Researcher: This site on an ankyrin repeat-containing protein from Rubrimonas cliftonensis mixes greasy side chains with charges of both signs. How does a helical minibinder satisfy both?

The target: MRSKIFDMIEAGDLARLRVAVTTTGALESRNAIGWTPLIKAVSEDRHEIVSFLVDAGADRGARDDLDLTALDHAVSDARSKAMIDRLTR

The starting binder: MSRAEREAAMRRLLRVIAKDIEALQKLERRLKELERRPGELTPEEREEYEDKSFSFDELQEKVRKRAERYEELARQQ

A model of the two together, with the target as the first chain:
């Protein structure tokens, strides 16, 4: 079964995401290309979800199957300075 | 953005796009392999197919957007 955490991030559904992270421990799940929830949130430009995942202890150094981190994706996708700062602090 | 910073960003984008294309090719090969199977896929194989199909479409759109960003930076030169 495909992890529902990625669907919640795509939808921007922070309320369901909070519940899923606290009840399932899916914080470091990986999709078919090795994206973590944090990488997915950056990809979807979901600043609130990025902040939530970082506060929840998401591994900012996790690398996808292409050896890219969430910060690498944020820079490549020209995400806001606020998001980039959140990924480095 | 300075000329040097723009050129560095453009080089980074090309490297990442190249990695994206490699991943797309890998996904495509596996998806075609599953499509050629006689008979029904197992539940695990069906889930793999659905997950990889979704990721393929997602990554293809990512490549398109990164290529647009590259062109935008090139126009600023």
């Amino acid at each position: 079964m495909r992890s529902k955490i990625f669907d919640m991030i795509e939808a921007g559904d922070l309320a369901r995401l909070r519940v899923a992270v606290t009840t399932t421990g899916a914080l470091e799940s990986r999709n078919a290309i090795g994206w973590t929830p944090l990488i997915k949130a950056v990809s979807e430009d979901r600043h609130e979800i990025v902040s939530f995942l970082v506060d929840a202890g998401a591994d900012r150094g996790a690398r996808d199957d292409l050896d890219l981190t969430a910060l690498d994706h944020a820079v490549s996708d020209a995400r806001s300075k606020a998001m980039i700062d959140r990924l480095t602090r | 953005m300075s000329r040097a910073e723009r050129e560095a960003a453009m080089r980074r984008l090309l490297r990442v796009i190249a990695k994206d294309i490699e991943a797309l090719q890998k996904l495509e090969r596996r998806l075609k392999e599953l499509e050629r199977r006689p008979g029904e896929l197992t539940p695990e194989e069906r889930e793999e197919y659905e997950d990889k199909s979704f990721s393929f479409d997602e990554l293809q759109e990512k490549v398109r957007k990164r290529a647009e960003r590259y062109e935008e930076l090139a126009r600023q030169q």

Modeller: The structures and outcomes we have to go on are all computed, and none has been checked by experiment.

Researcher: Take D51→F + E58→L + K62→L, on the binder's second helix. These form salt bridges with the target's R2, K40 and D77, respectively. Is this mutant predicted to bind more tightly?

Modeller: No, far less tightly, and it finds no reliable placement. Stripping out complementary charges probably hurts, though no single edit can be blamed.

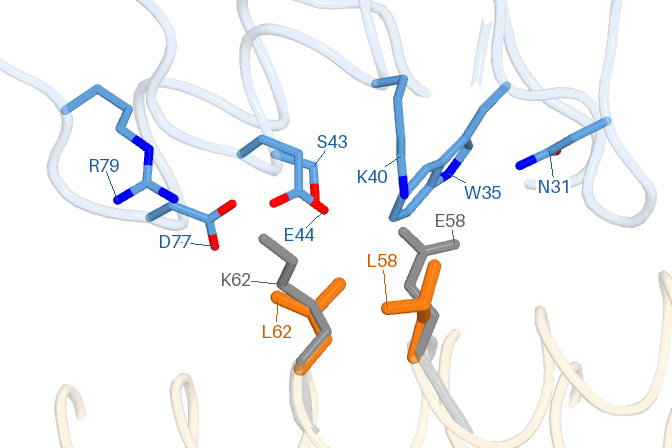
K62→L and E58→L, laid onto the earlier pose near the target's W35, K40 and D77, with old side chains gray, new ones orange and target residues blue. Dashes in these pictures mark polar contacts in a single prediction; a bond that most other predictions lack is treated as absent in the text.

Researcher: The binder's first-helix L27 rests against the target's I33. Is predicted binding better after L27→Q?

Modeller: It's much worse, with no dependable pose. A polar amide presumably suits isoleucine poorly.

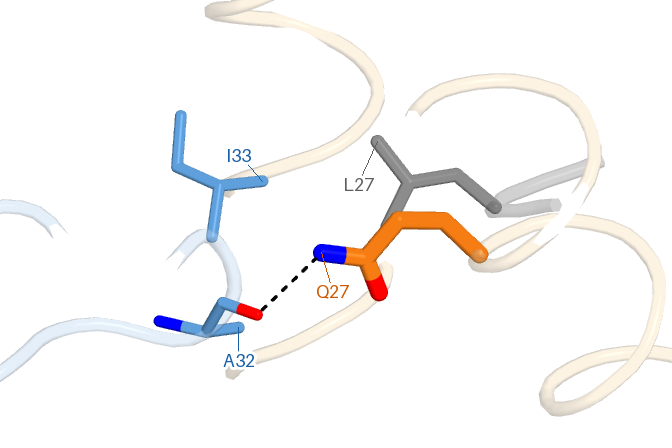
L27→Q beside the target's A32 and I33.

Researcher: The binder's second-helix R66 hydrogen-bonds to the target's H73 and pairs with its D77. Is R66→Y favourable?

Modeller: Strongly unfavourable in the model, which cannot settle on a pose. Tyrosine has no charge to offer the aspartate.

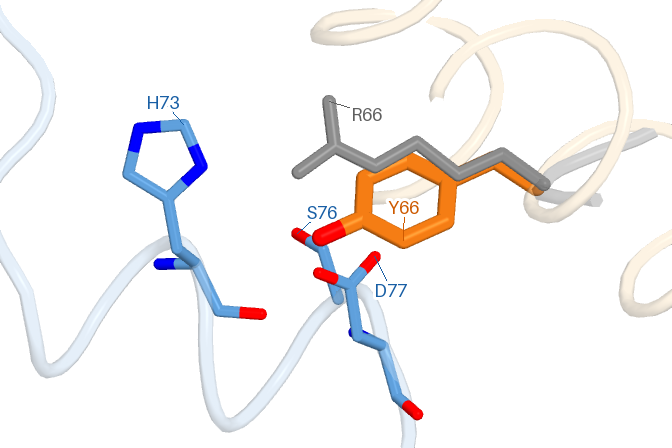
R66→Y, laid onto the earlier pose near the target's H73, S76 and D77.

Researcher: Besides pairing with the target's D77, the binder's K62 hydrogen-bonds to its S43. Does K62→S weaken binding?

Modeller: Yes, greatly, the prediction says, and the docking becomes uncertain. Short, neutral serine probably cannot replace those links in this design.

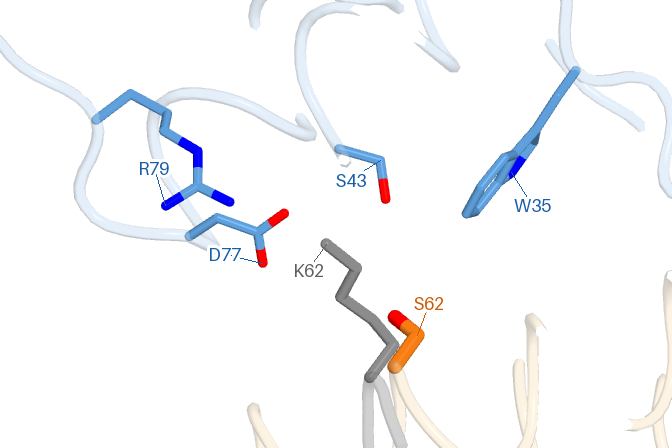
K62→S near the target's S43, D77 and R79.

Researcher: How does R66→I rate for affinity, replacing that partner of the target's H73 and D77?

Modeller: Most likely very negative: no convincing complex is predicted. Isoleucine's side chain can form neither a hydrogen bond nor a salt bridge.

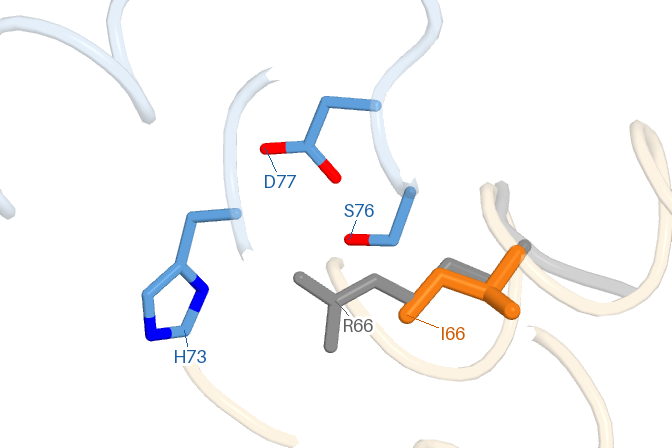
R66→I near the target's H73, S76 and D77.

Researcher: The binder's E40 sits in a loop, without lasting target contact. Does E40→S tighten binding?

Modeller: No, the mutant is predicted to bind about as tightly. Serine also stays clear of the target, and we keep the starting design.

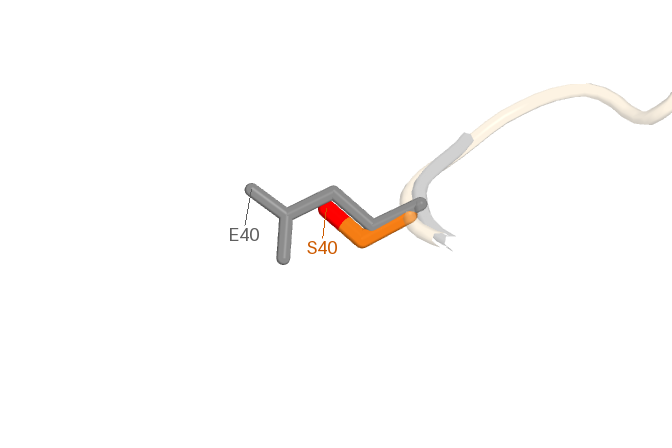
E40→S, with no target residue close enough to draw.

Researcher: Consider D20→E + Y49→N + K62→S. The binder's first-helix D20 grazes the target's L66, its Y49 has no stable contact, and its K62 holds the target's S43 and D77. Is binding better?

Modeller: Better, yes, as predicted, so this becomes the running best. E20 lies against the target's L66, while N49 and S62 have no lasting contacts. The binder's E58 gains a hydrogen bond to the target's N31, and its L59 meets I33; its A23 and L27 lose their contacts. Since K62→S alone did badly, a shifted fit may compensate, but no edit can be credited individually.

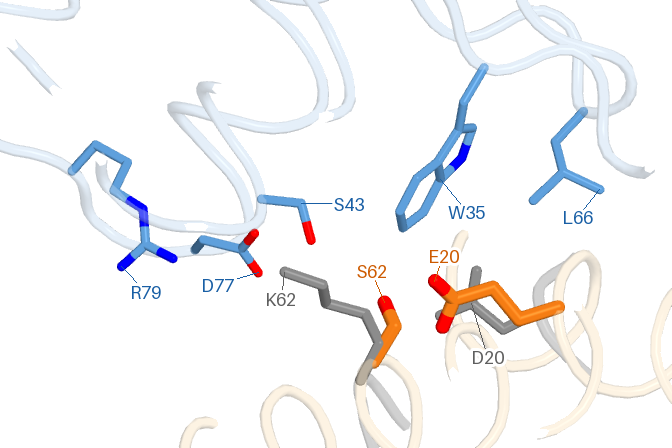
K62→S and D20→E, with the target's S43, L66 and D77.

Researcher: The binder's second-helix R69 leans on the target's A78. Is R69→M favourable?

Modeller: No, it's modelled as unfavourable. Methionine touches the target's D77 instead. The binder's R66 gains a hydrogen bond to S76, but its K19 loses one to the L66 backbone. An uncharged chain may suit the acidic neighbour less well.

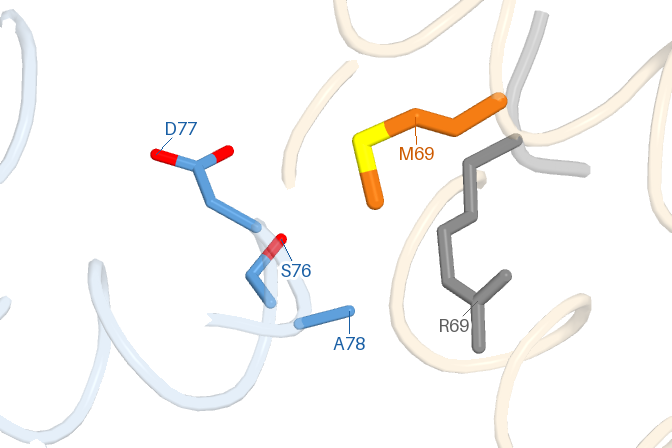
R69→M near the target's S76, D77 and A78.

Researcher: The binder's K65, on the same helix, only brushes the target's S43. Does K65→R make a weaker binder?

Modeller: A stronger one, in fact, by prediction, and we carry it forward. Arginine forms a salt bridge with the target's D77, despite the like charge of its nearby R79. The longer reach plausibly restores the pairing once supplied by the binder's K62.

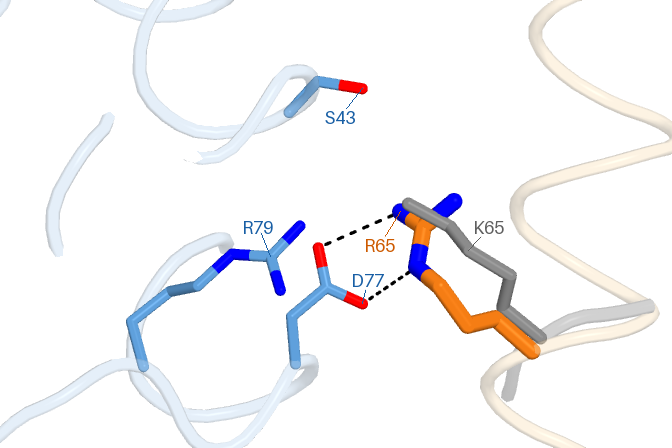
K65→R near the target's S43, D77 and R79.

Researcher: The binder's first-helix L13 sits against the target's S76. How would you rate L13→N?

Modeller: Sharply negative for predicted affinity. Asparagine hardly reaches the target's S76 and D77. The binder's R66 loses its packing on S76, and its K19 the backbone bond to L66, suggesting that leucine's bulk helps seat both helices.

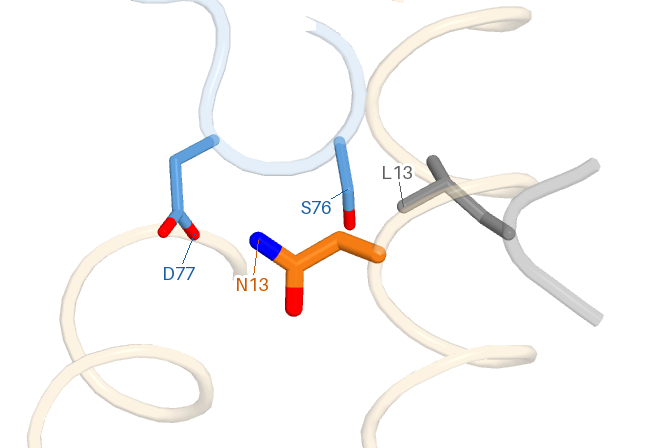
L13→N near the target's S76 and D77.

Researcher: Now E47→A + L59→M + R66→Q, all in the second helix. The binder's E47 hydrogen-bonds to the backbone of the target's M1 and R2, its L59 touches I33, and its R66 engages H73, S76 and D77. Does this bind more tightly than the running best?

Modeller: No, far less tightly in the prediction, with no trustworthy pose. Losing the arginine could suffice, but the edits aren't separated.

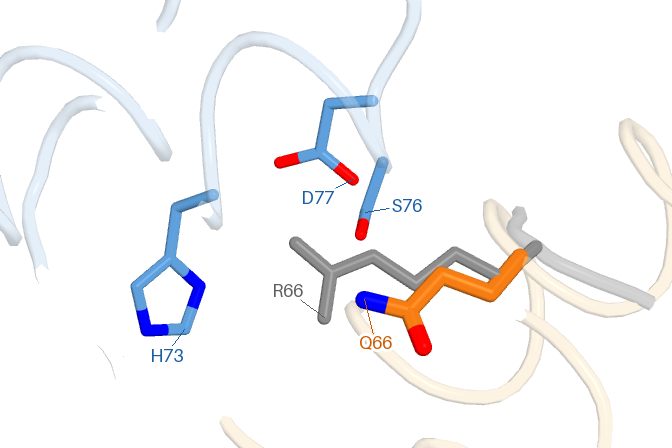
R66→Q near the target's H73, S76 and D77.

Researcher: The binder's E58 hydrogen-bonds to the target's N31, lies against W35 and K40, and pairs with K40, close to the acidic E44. Is binding better after E58→D?

Modeller: Yes, it's computed to improve, giving a new running best. Aspartate keeps the W35 contact and K40 salt bridge, still near E44, but gives up the N31 bond. The binder's D51 now touches the target's A32 and hydrogen-bonds to its backbone. Perhaps the shorter acid lets the helix settle closer.

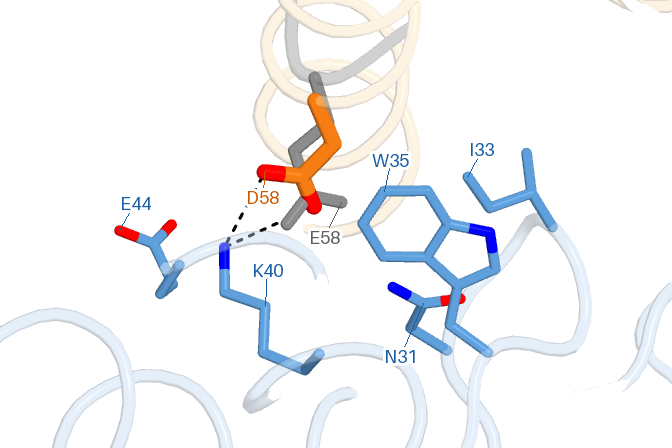
E58→D among the target's N31, W35, K40 and E44.

Researcher: The binder's second-helix F54 rests on the target's R2. Is F54→I favourable?

Modeller: Roughly neutral, the model suggests. Isoleucine makes no lasting target contact, so the ring's packing seems dispensable. The running best keeps F54.

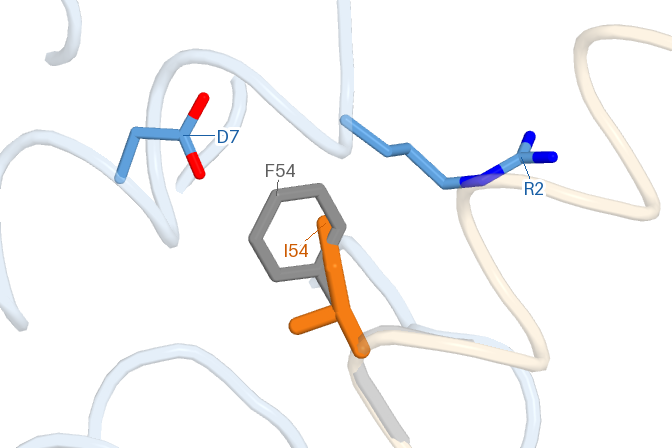
F54→I near the target's R2 and D7.

Researcher: The binder's E20 lies against the target's L66. Does E20→L weaken binding?

Modeller: Yes, predicted binding is much weaker, and no clear pose emerges. Leucine beside leucine sounds reasonable, and the contacts don't explain the loss.

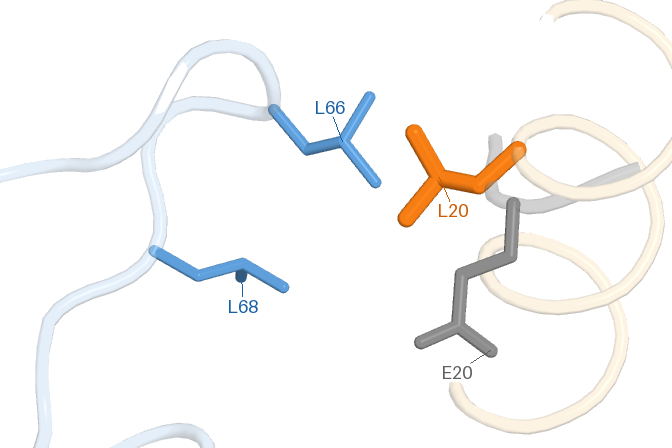
E20→L, laid onto the earlier pose near the target's L66 and L68.

Researcher: How does S55→K + R66→Q + R69→N rate? The binder's S55 touches the target's I33, its R66 holds H73, S76 and D77, and its R69 meets A78.

Modeller: Heavily negative for expected affinity, with the binder's placement unresolved. Lysine might crowd the target's I33, and both arginines are gone; their shares of the damage are unknown.

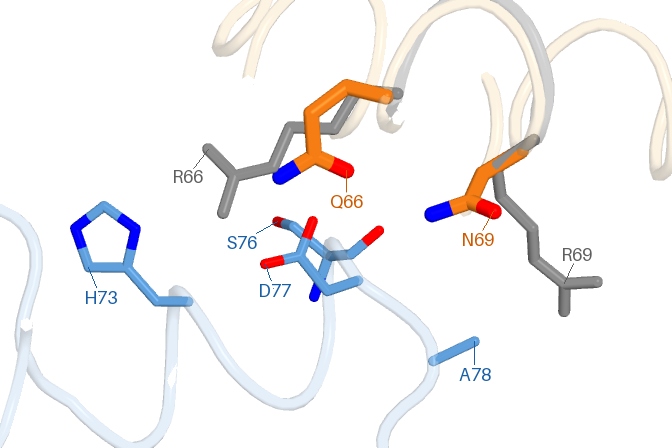
R66→Q and R69→N, laid onto the earlier pose near the target's H73, D77 and A78.

Researcher: The binder's R66 hydrogen-bonds to both the backbone and side chain of the target's H73, alongside its S76 and D77 contacts. Does R66→N give tighter binding?

Modeller: No, it's predicted to be far looser. Asparagine merely skims the target's S76 and D77. The binder's R65 gains a hydrogen bond to S43, but its K19 loses the one to L66. Polarity seems insufficient without arginine's reach and charge.

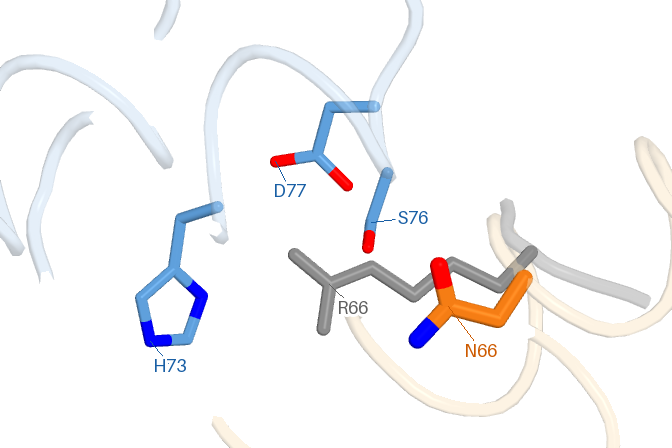
R66→N near the target's H73, S76 and D77.

Researcher: Which design is best overall?

Modeller: The one carrying D20→E + Y49→N + E58→D + K62→S + K65→R. It is predicted to bind far better than the start, with a confidently modelled interface.

Its sequence: MSRAEREAAMRRLLRVIAKEIEALQKLERRLKELERRPGELTPEEREENEDKSFSFDDLQESVRRRAERYEELARQQ

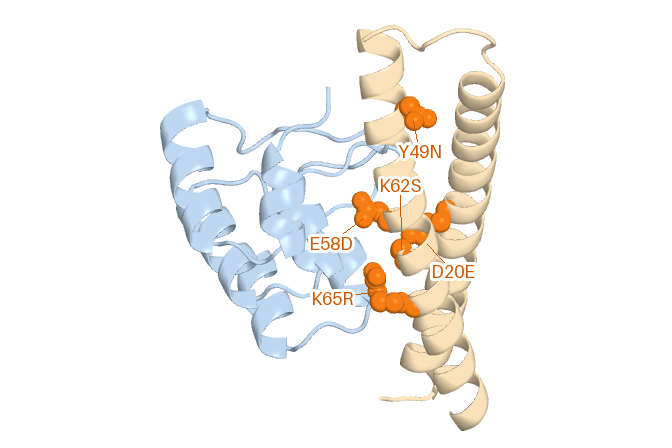
The final complex, with the target pale blue, the binder pale orange and side chains that differ from the start as orange spheres.

Researcher: So what does this target want from a binder?

Modeller: The predictions favour long, positive side chains around the target's D77: arginine at binder position 65 and especially 66, which also holds H73. Arginine at 69, beside the target's A78, beats methionine. They favour a short acid at binder position 58, facing the target's K40 and W35, and leucine at 13 against its S76. The binder's K19 and E20 cover the target's L66, its S55 and L59 meet I33, and its D51 bonds to the A32 backbone, though not all were examined singly.

Binder positions 40 and 54 tolerate the edits tried. The predictions argue against replacing R66, putting small polar asparagine at 13 or leucine at 20, and removing K62 from the starting design without other changes.